Researcher: The target is a neutral protease from Bacillales, possibly just one domain of it, and the binder is an antibody Fv.

Target sequence: MTDFSSDLVYQYESGALNEAISDIFGTLAEFHDNNDPDFEIGEDIYTPNTAGDALRSMSDPTKYGDPDHYSVRYTGTSDNGGVHINSGIINKAAYLLSEGGTHYGVSVPGVGTDKMGAIFYRANTVYFTSSTNFSQARAGLVQAAKDLYGSASAEVNAVNKAFDAVGVY

Starting binder: VH: DVQLQESGPSLVKPSQTLSLTCSVTGDSIDNNLWSWIRKFPGNRLEYMGYVLGEGGTDYNPSLKSRISITRDTSKNQYYLDLNSVTTEDTATYYCANGQLDYWGQGTLVTVSA VL: DIVLTQSPATLSVTPGNSVSLSCRASQSVNDLLHWYQQKSHESPRLLIKYADDLESGIPSRFSGSGSGTDFTLSINSVETEDFGMYFCQQRTNFLATFGGGTKLEIK

Backbone model:
Amino acid sequence: MTDFSSDLVYQYESGALNEAISDIFGTLAEFHDNNDPDFEIGEDIYTPNTAGDALRSMSDPTKYGDPDHYSVRYTGTSDNGGVHINSGIINKAAYLLSEGGTHYGVSVPGVGTDKMGAIFYRANTVYFTSSTNFSQARAGLVQAAKDLYGSASAEVNAVNKAFDAVGVY
Amino acid sequence: DVQLQESGPSLVKPSQTLSLTCSVTGDSIDNNLWSWIRKFPGNRLEYMGYVLGEGGTDYNPSLKSRISITRDTSKNQYYLDLNSVTTEDTATYYCANGQLDYWGQGTLVTVSA
Amino acid sequence: DIVLTQSPATLSVTPGNSVSLSCRASQSVNDLLHWYQQKSHESPRLLIKYADDLESGIPSRFSGSGSGTDFTLSINSVETEDFGMYFCQQRTNFLATFGGGTKLEIK
């Protein structure tokens, strides 16, 4: 049982987390195959132009109207509670973790795509469940970084900074 | 280095609006998340809320019917408005950044008739 | 809301001795627990972030430990400039909350 007493809230954020994981690992596969990939998510040619399949950016979600901070998240019911919209928040954190940057005054040291990928892969396979919300995802990613690199590592600090930057606590 | 400075009245009458300004130097207000915190007599700290440099806000639920935090990027300032104050709103008010590692010096506001 | 309970409320210590300050959360805050010092007539100063990460410029006699609900700030060999208020702080949504504080005073 969750601490929040609202399964609907977890479904909305858990859906957006699942969409972000798809974007993250799709992007990482592009890095593996392409040597000069970007953090832009293209339109799927097998899904006609619908609002749910619009272009996304991990480096700047607001380029396509998606939130880059939890305080400006979509709270409506469209798009299954905004799963393709609020995924921008997790995508931005993954981008910052990989590439670094300063976002809303938080400086995030980048750890590179390989380490970002390893952290997300471990969290997704060991710690995430079908109902994981954003706060729980952060906890799982921090623990994954601890498992891989040690509790006092630069990688743990980078995960904490990345999620602070997007307002997910 | 980022510096924050609170300004505004030190005395406000009950039922009025408490209005404070935080002036930020050493960084652009667009580039951070900006907070208001207050410390009551007896040393209790309460986080009041924040504004993003681009305008998004979140407020403490205990205050959300009375509080507004806004900013003016051209002046590099952000503001606290707290409506319908009572003597229980007497506190030292601090501005701070989002990480809460840069704080203003604080300004005491007394609410009394 | 998450309630942070600090104990003891007041701690009297002779300089040179070591102390531990406790903060207990009403529910898990994972590692998202931070420690602040506030001396008389000063603003709060960040000491420890993420439970155990010493802030740059803070003396190494300060350390933090704990996870979940039970956290400790330790000061090894207290110095006279260490006297003042100590607060724990958490944020596990947008809402930051603070403990009631521990006053560290000279014995």

What is the site like?

Modeller: It combines helices with loops. Numbering each chain sequentially, the starting heavy-chain CDRs meet target H69, S71 and Y104 to V106, the light-chain CDRs meet target R138, K146, N160 and Y169, and both reach target D164. All structures and binding effects here are computed and would need checking by experiment.

Researcher: I can only budget for improvements. Does heavy-chain N32F with light-chain Y50D and N93L qualify?

Modeller: It doesn't; predicted binding drops sharply. Heavy-chain N32 originally rests against target Y104 and G105, and light-chain Y50 hydrogen-bonds to target D164. An aspartate there could repel D164, but this mutant has no reliable pose to confirm that.

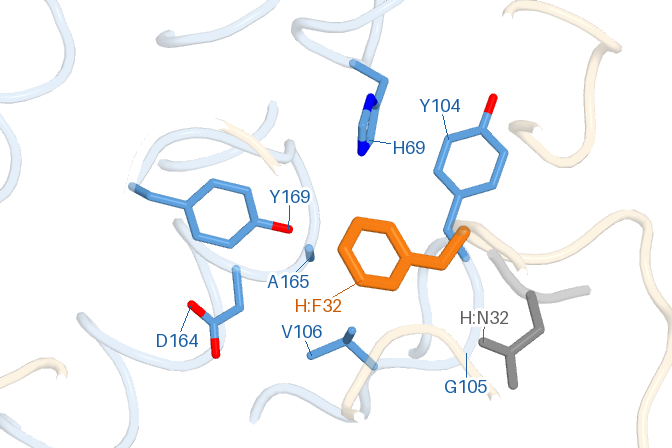
Heavy-chain N32F overlaid on the earlier pose near target Y104 and G105, with the old side chain gray, the new one orange and target residues blue. Dashes in these pictures mark polar contacts in a single prediction; the text counts only contacts that most of the models share.

Researcher: How does binding shift, if at all, with heavy-chain L33M plus light-chain R91K and T92I?

Modeller: It shifts downward in the prediction. Heavy-chain M33 and light-chain I92 only graze the target, like their predecessors. Light-chain K91 still lies against target Y169 but lacks arginine's hydrogen bond to it, a plausible cost.

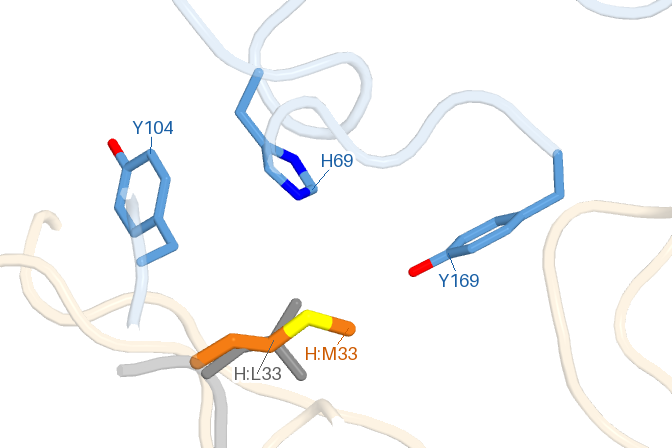
Heavy-chain L33M with target H69, Y104 and Y169.

Researcher: If we make heavy-chain G56F with light-chain R91Q and N93R, do we lose affinity?

Modeller: Yes, predicted affinity falls steeply. The binder sits differently, with heavy-chain F56 against target Y104 and G105. Light-chain Q91 loses arginine's hold on target Y169, and light-chain R93 finds no stable partner. The new aromatic contact apparently cannot compensate.

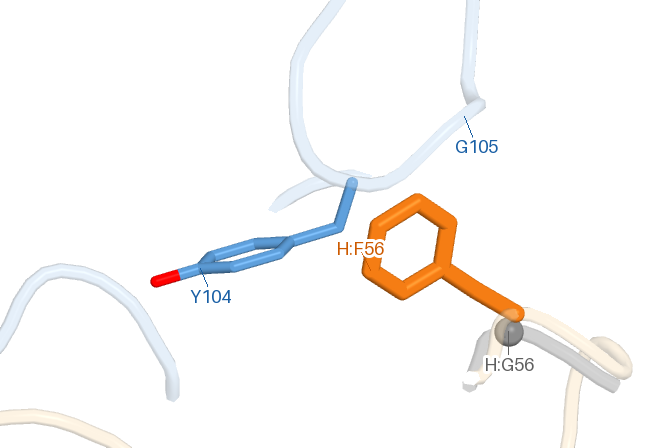
Heavy-chain G56F near target Y104 and G105, with the old binder overlaid on the new pose.

Researcher: Is heavy-chain Y50R with light-chain L32Q and N93K worth funding?

Modeller: No, computed binding is far weaker, with no dependable pose. The mutations replace heavy-chain Y50's ring against target H69 and S71, and light-chain L32 against target R138 and Y169. I can't separate their effects.

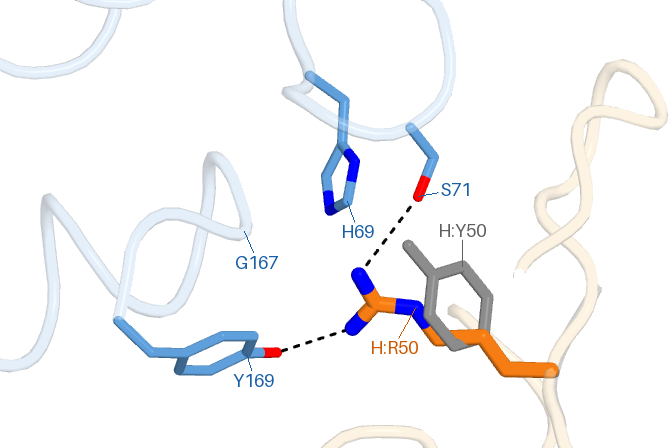
Heavy-chain Y50R with target H69, S71 and Y169.

Researcher: Which way does binding move with heavy-chain N32D, L52F and E54I?

Modeller: Far downward, as modelled. All three original residues lean on target Y104, and heavy-chain L52 also meets target H69. Changing charge and bulk together may spoil that fit, though the mutant's placement is too uncertain to tell.

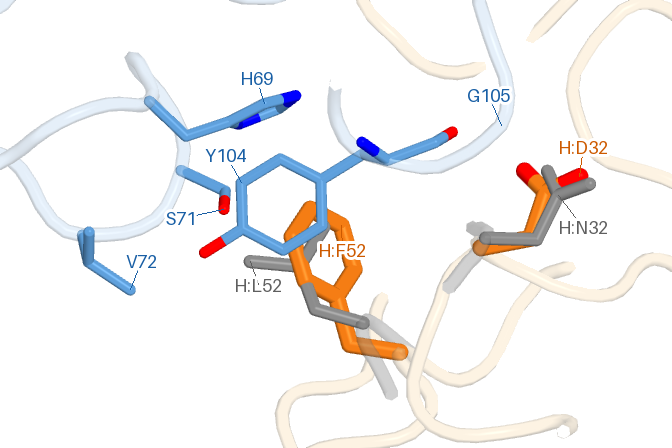
Heavy-chain L52F and N32D with target H69, Y104 and G105.

Researcher: Do heavy-chain T57I and light-chain L32M and R91Y cost us affinity?

Modeller: Yes, a great deal in the prediction, and no clear pose emerges. Heavy-chain T57 has no lasting contact to lose, whereas light-chain L32 and R91 both meet target Y169, so I suspect those two mutations more.

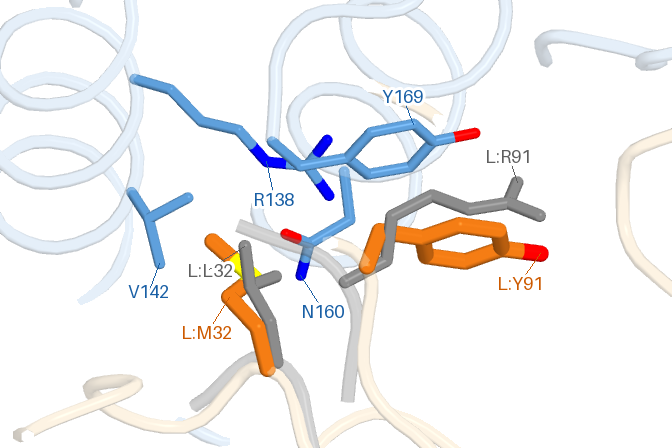
Light-chain L32M and R91Y with target R138 and Y169.

Researcher: Does light-chain N30D alone qualify as an improvement?

Modeller: It doesn't; predicted binding is much weaker. Where asparagine only brushes target A139, aspartate forms a salt bridge with target K146, but light-chain D31 loses its own bridge to that lysine. The pose shifts. Light-chain D53 gains a bridge to target K161, while hydrogen bonds from heavy-chain N31 to target G105 and heavy-chain Q99 to target D164 disappear. The added charge seems to pull the interface out of register.

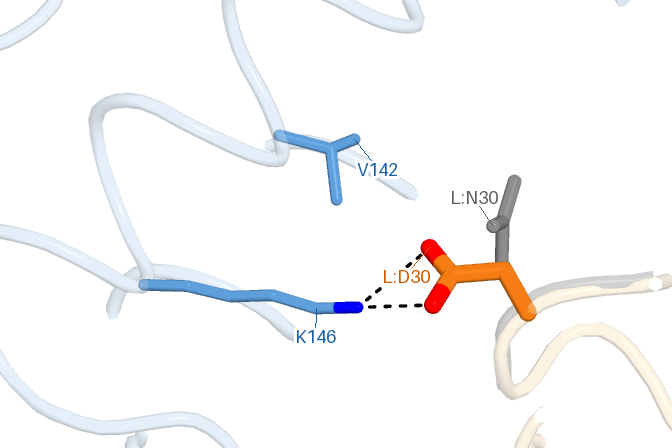
Light-chain N30D near target V142 and K146, with the old binder overlaid on the new pose.

Researcher: How does binding respond to heavy-chain L33F with light-chain N30L and F94I?

Modeller: It is predicted to fall a long way. The original residues make only glancing contacts, and the mutant has no trustworthy pose, so contacts don't explain this. The starting design remains the current lead.

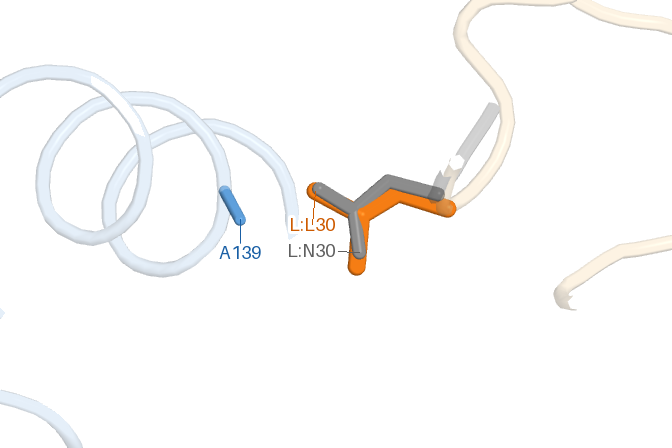
Light-chain N30L overlaid on the earlier pose near target A139.

Researcher: If we make only heavy-chain L33V, do we lose affinity?

Modeller: No, we gain predicted affinity, and this becomes the current lead. Leucine just skims target H69 and Y104, while valine settles against Y104. Light-chain D53 gains a hydrogen bond to target N157, although heavy-chain E54 loses contact with target Y104. The shorter, branched side chain probably lets the ring sit more snugly.

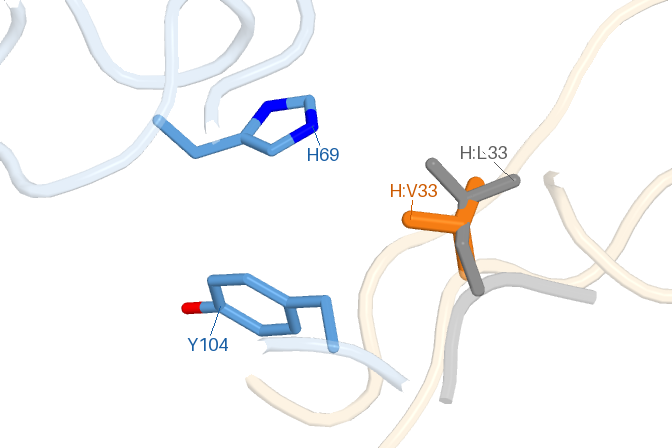
Heavy-chain L33V with target H69 and Y104.

Researcher: Do heavy-chain N31L and Y50R with light-chain F94A earn a place in the budget?

Modeller: They don't; modelled binding falls sharply, leaving no credible pose. In the current lead, heavy-chain N31 bonds to target G105 backbone to backbone, which leucine could in principle preserve. Losing the rings of heavy-chain Y50 and light-chain F94, the latter against target Y169, may matter more.

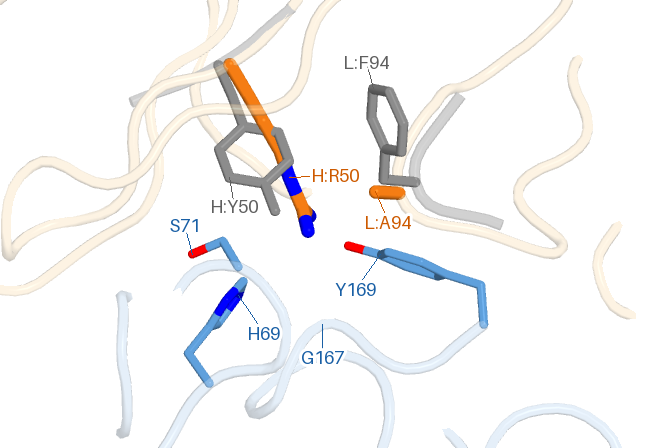
Heavy-chain Y50R and light-chain F94A overlaid on the earlier pose near target H69, S71 and Y169.

Researcher: What happens to binding with heavy-chain N32S and Q99G plus light-chain Y50L?

Modeller: It shifts far downward in the prediction, and the pose is unresolved. Heavy-chain Q99 and light-chain Y50 both hydrogen-bond to target D164 in the current lead. Neither glycine nor leucine has a side-chain donor, so that carboxylate probably loses both partners.

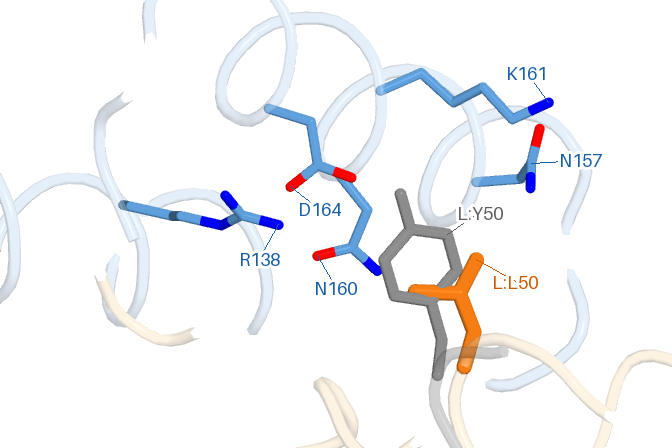
Light-chain Y50L overlaid on the earlier pose near target N160, K161 and D164.

Researcher: Do we give up affinity with heavy-chain D30G and G56S plus light-chain R91I?

Modeller: Yes, computed affinity falls heavily, without a convincing pose. The two heavy-chain residues are peripheral, while isoleucine cannot reproduce light-chain R91's hydrogen bond to target Y169. That is my main suspect, though it isn't isolated.

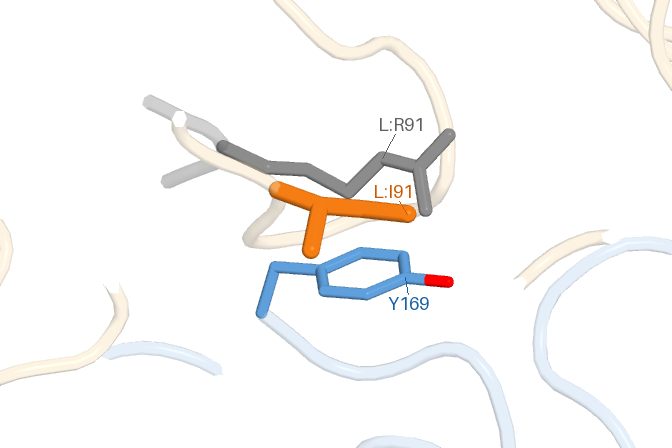
Light-chain R91I overlaid on the earlier pose near target Y169.

Researcher: Would heavy-chain G53N and G55R with light-chain L32Q qualify for funding?

Modeller: They qualify; predicted binding rises, making this the current lead. Neither glycine has a steady contact, but heavy-chain R55 now rests on target V72 and heavy-chain N53 grazes it. Light-chain Q32 keeps leucine's contact with target R138, and its amide adds a hydrogen bond to the backbone of target Y169. L32Q also appears in an earlier, much weaker mutant, so its value may depend on the accompanying mutations.

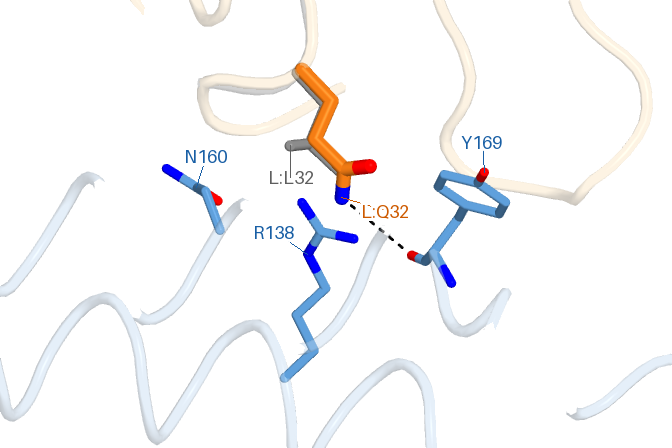
Light-chain L32Q with target R138, N160 and Y169.

Researcher: How does binding shift with heavy-chain Y50S, T57K and G98R?

Modeller: Upward, by prediction, so the current lead takes all three. Heavy-chain S50 gives up tyrosine's contact with target S71, which heavy-chain K57 only brushes. Heavy-chain R98 reaches target Y169, where glycine offers nothing. Light-chain R91 gains a salt bridge with target D164, and light-chain N93 a hydrogen bond to target S135. These gains may outweigh light-chain K49 approaching the like-charged target K161. Evidently heavy-chain Y50 is replaceable in this setting.

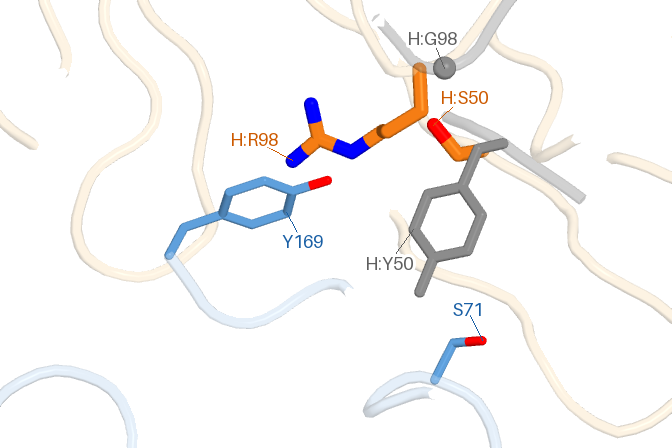
Heavy-chain Y50S and G98R with target S71 and Y169.

Researcher: If we make heavy-chain N31S with light-chain Y50D and R91K, do we lose affinity?

Modeller: Yes, predicted affinity falls. Heavy-chain S31 keeps the backbone bond to target G105. However, light-chain D50 trades a hydrogen bond to target D164 for a nearby negative charge, and light-chain K91 lacks arginine's salt bridge to it. A new bond from heavy-chain Q99 to target Y169, and relief of the lysine pairing, seem insufficient to compensate.

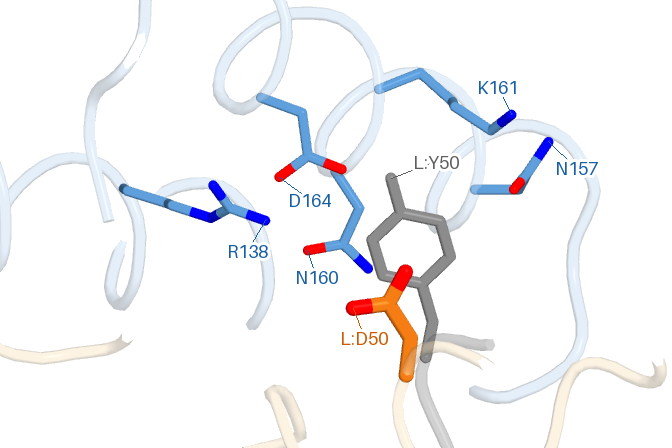
Light-chain Y50D with target N160, K161 and D164.

Researcher: Which design comes out best overall?

Modeller: The one carrying heavy-chain L33V, Y50S, G53N, G55R, T57K and G98R with light-chain L32Q. Its interface is modelled confidently, and its predicted binding is far better than the starting design's.

Final sequence: VH: DVQLQESGPSLVKPSQTLSLTCSVTGDSIDNNVWSWIRKFPGNRLEYMGSVLNERGKDYNPSLKSRISITRDTSKNQYYLDLNSVTTEDTATYYCANRQLDYWGQGTLVTVSA VL: DIVLTQSPATLSVTPGNSVSLSCRASQSVNDQLHWYQQKSHESPRLLIKYADDLESGIPSRFSGSGSGTDFTLSINSVETEDFGMYFCQQRTNFLATFGGGTKLEIK

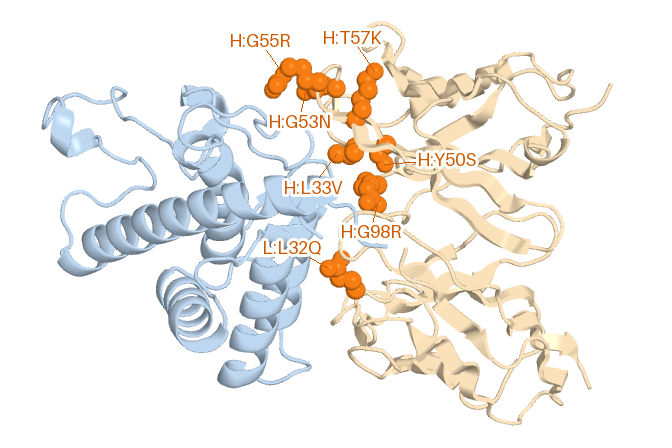
The final complex, with the target pale blue, the binder pale orange and side chains that differ from the start as orange spheres.

Researcher: So what does this target want from a binder?

Modeller: The predictions favor hydrogen-bond donors and positive charge around target D164, supplied by heavy-chain Q99 and light-chain Y50 and R91. Target Y169 suits long or aromatic neighbors, heavy-chain R98 and light-chain R91 and F94, with polar light-chain Q32 and N93 bonding to its backbone. Target H69 and Y104 suit aliphatic side chains, heavy-chain V33 and L52, beside the backbone bond from heavy-chain N31 to target G105. Target K146 pairs with one acid, light-chain D31.

They argue against a second acid at light-chain position 30, an acid facing target D164, and replacing light-chain R91, even with lysine. Only heavy-chain L33V and light-chain N30D appear alone, so the other preferences are inferred from combinations and modelled contacts.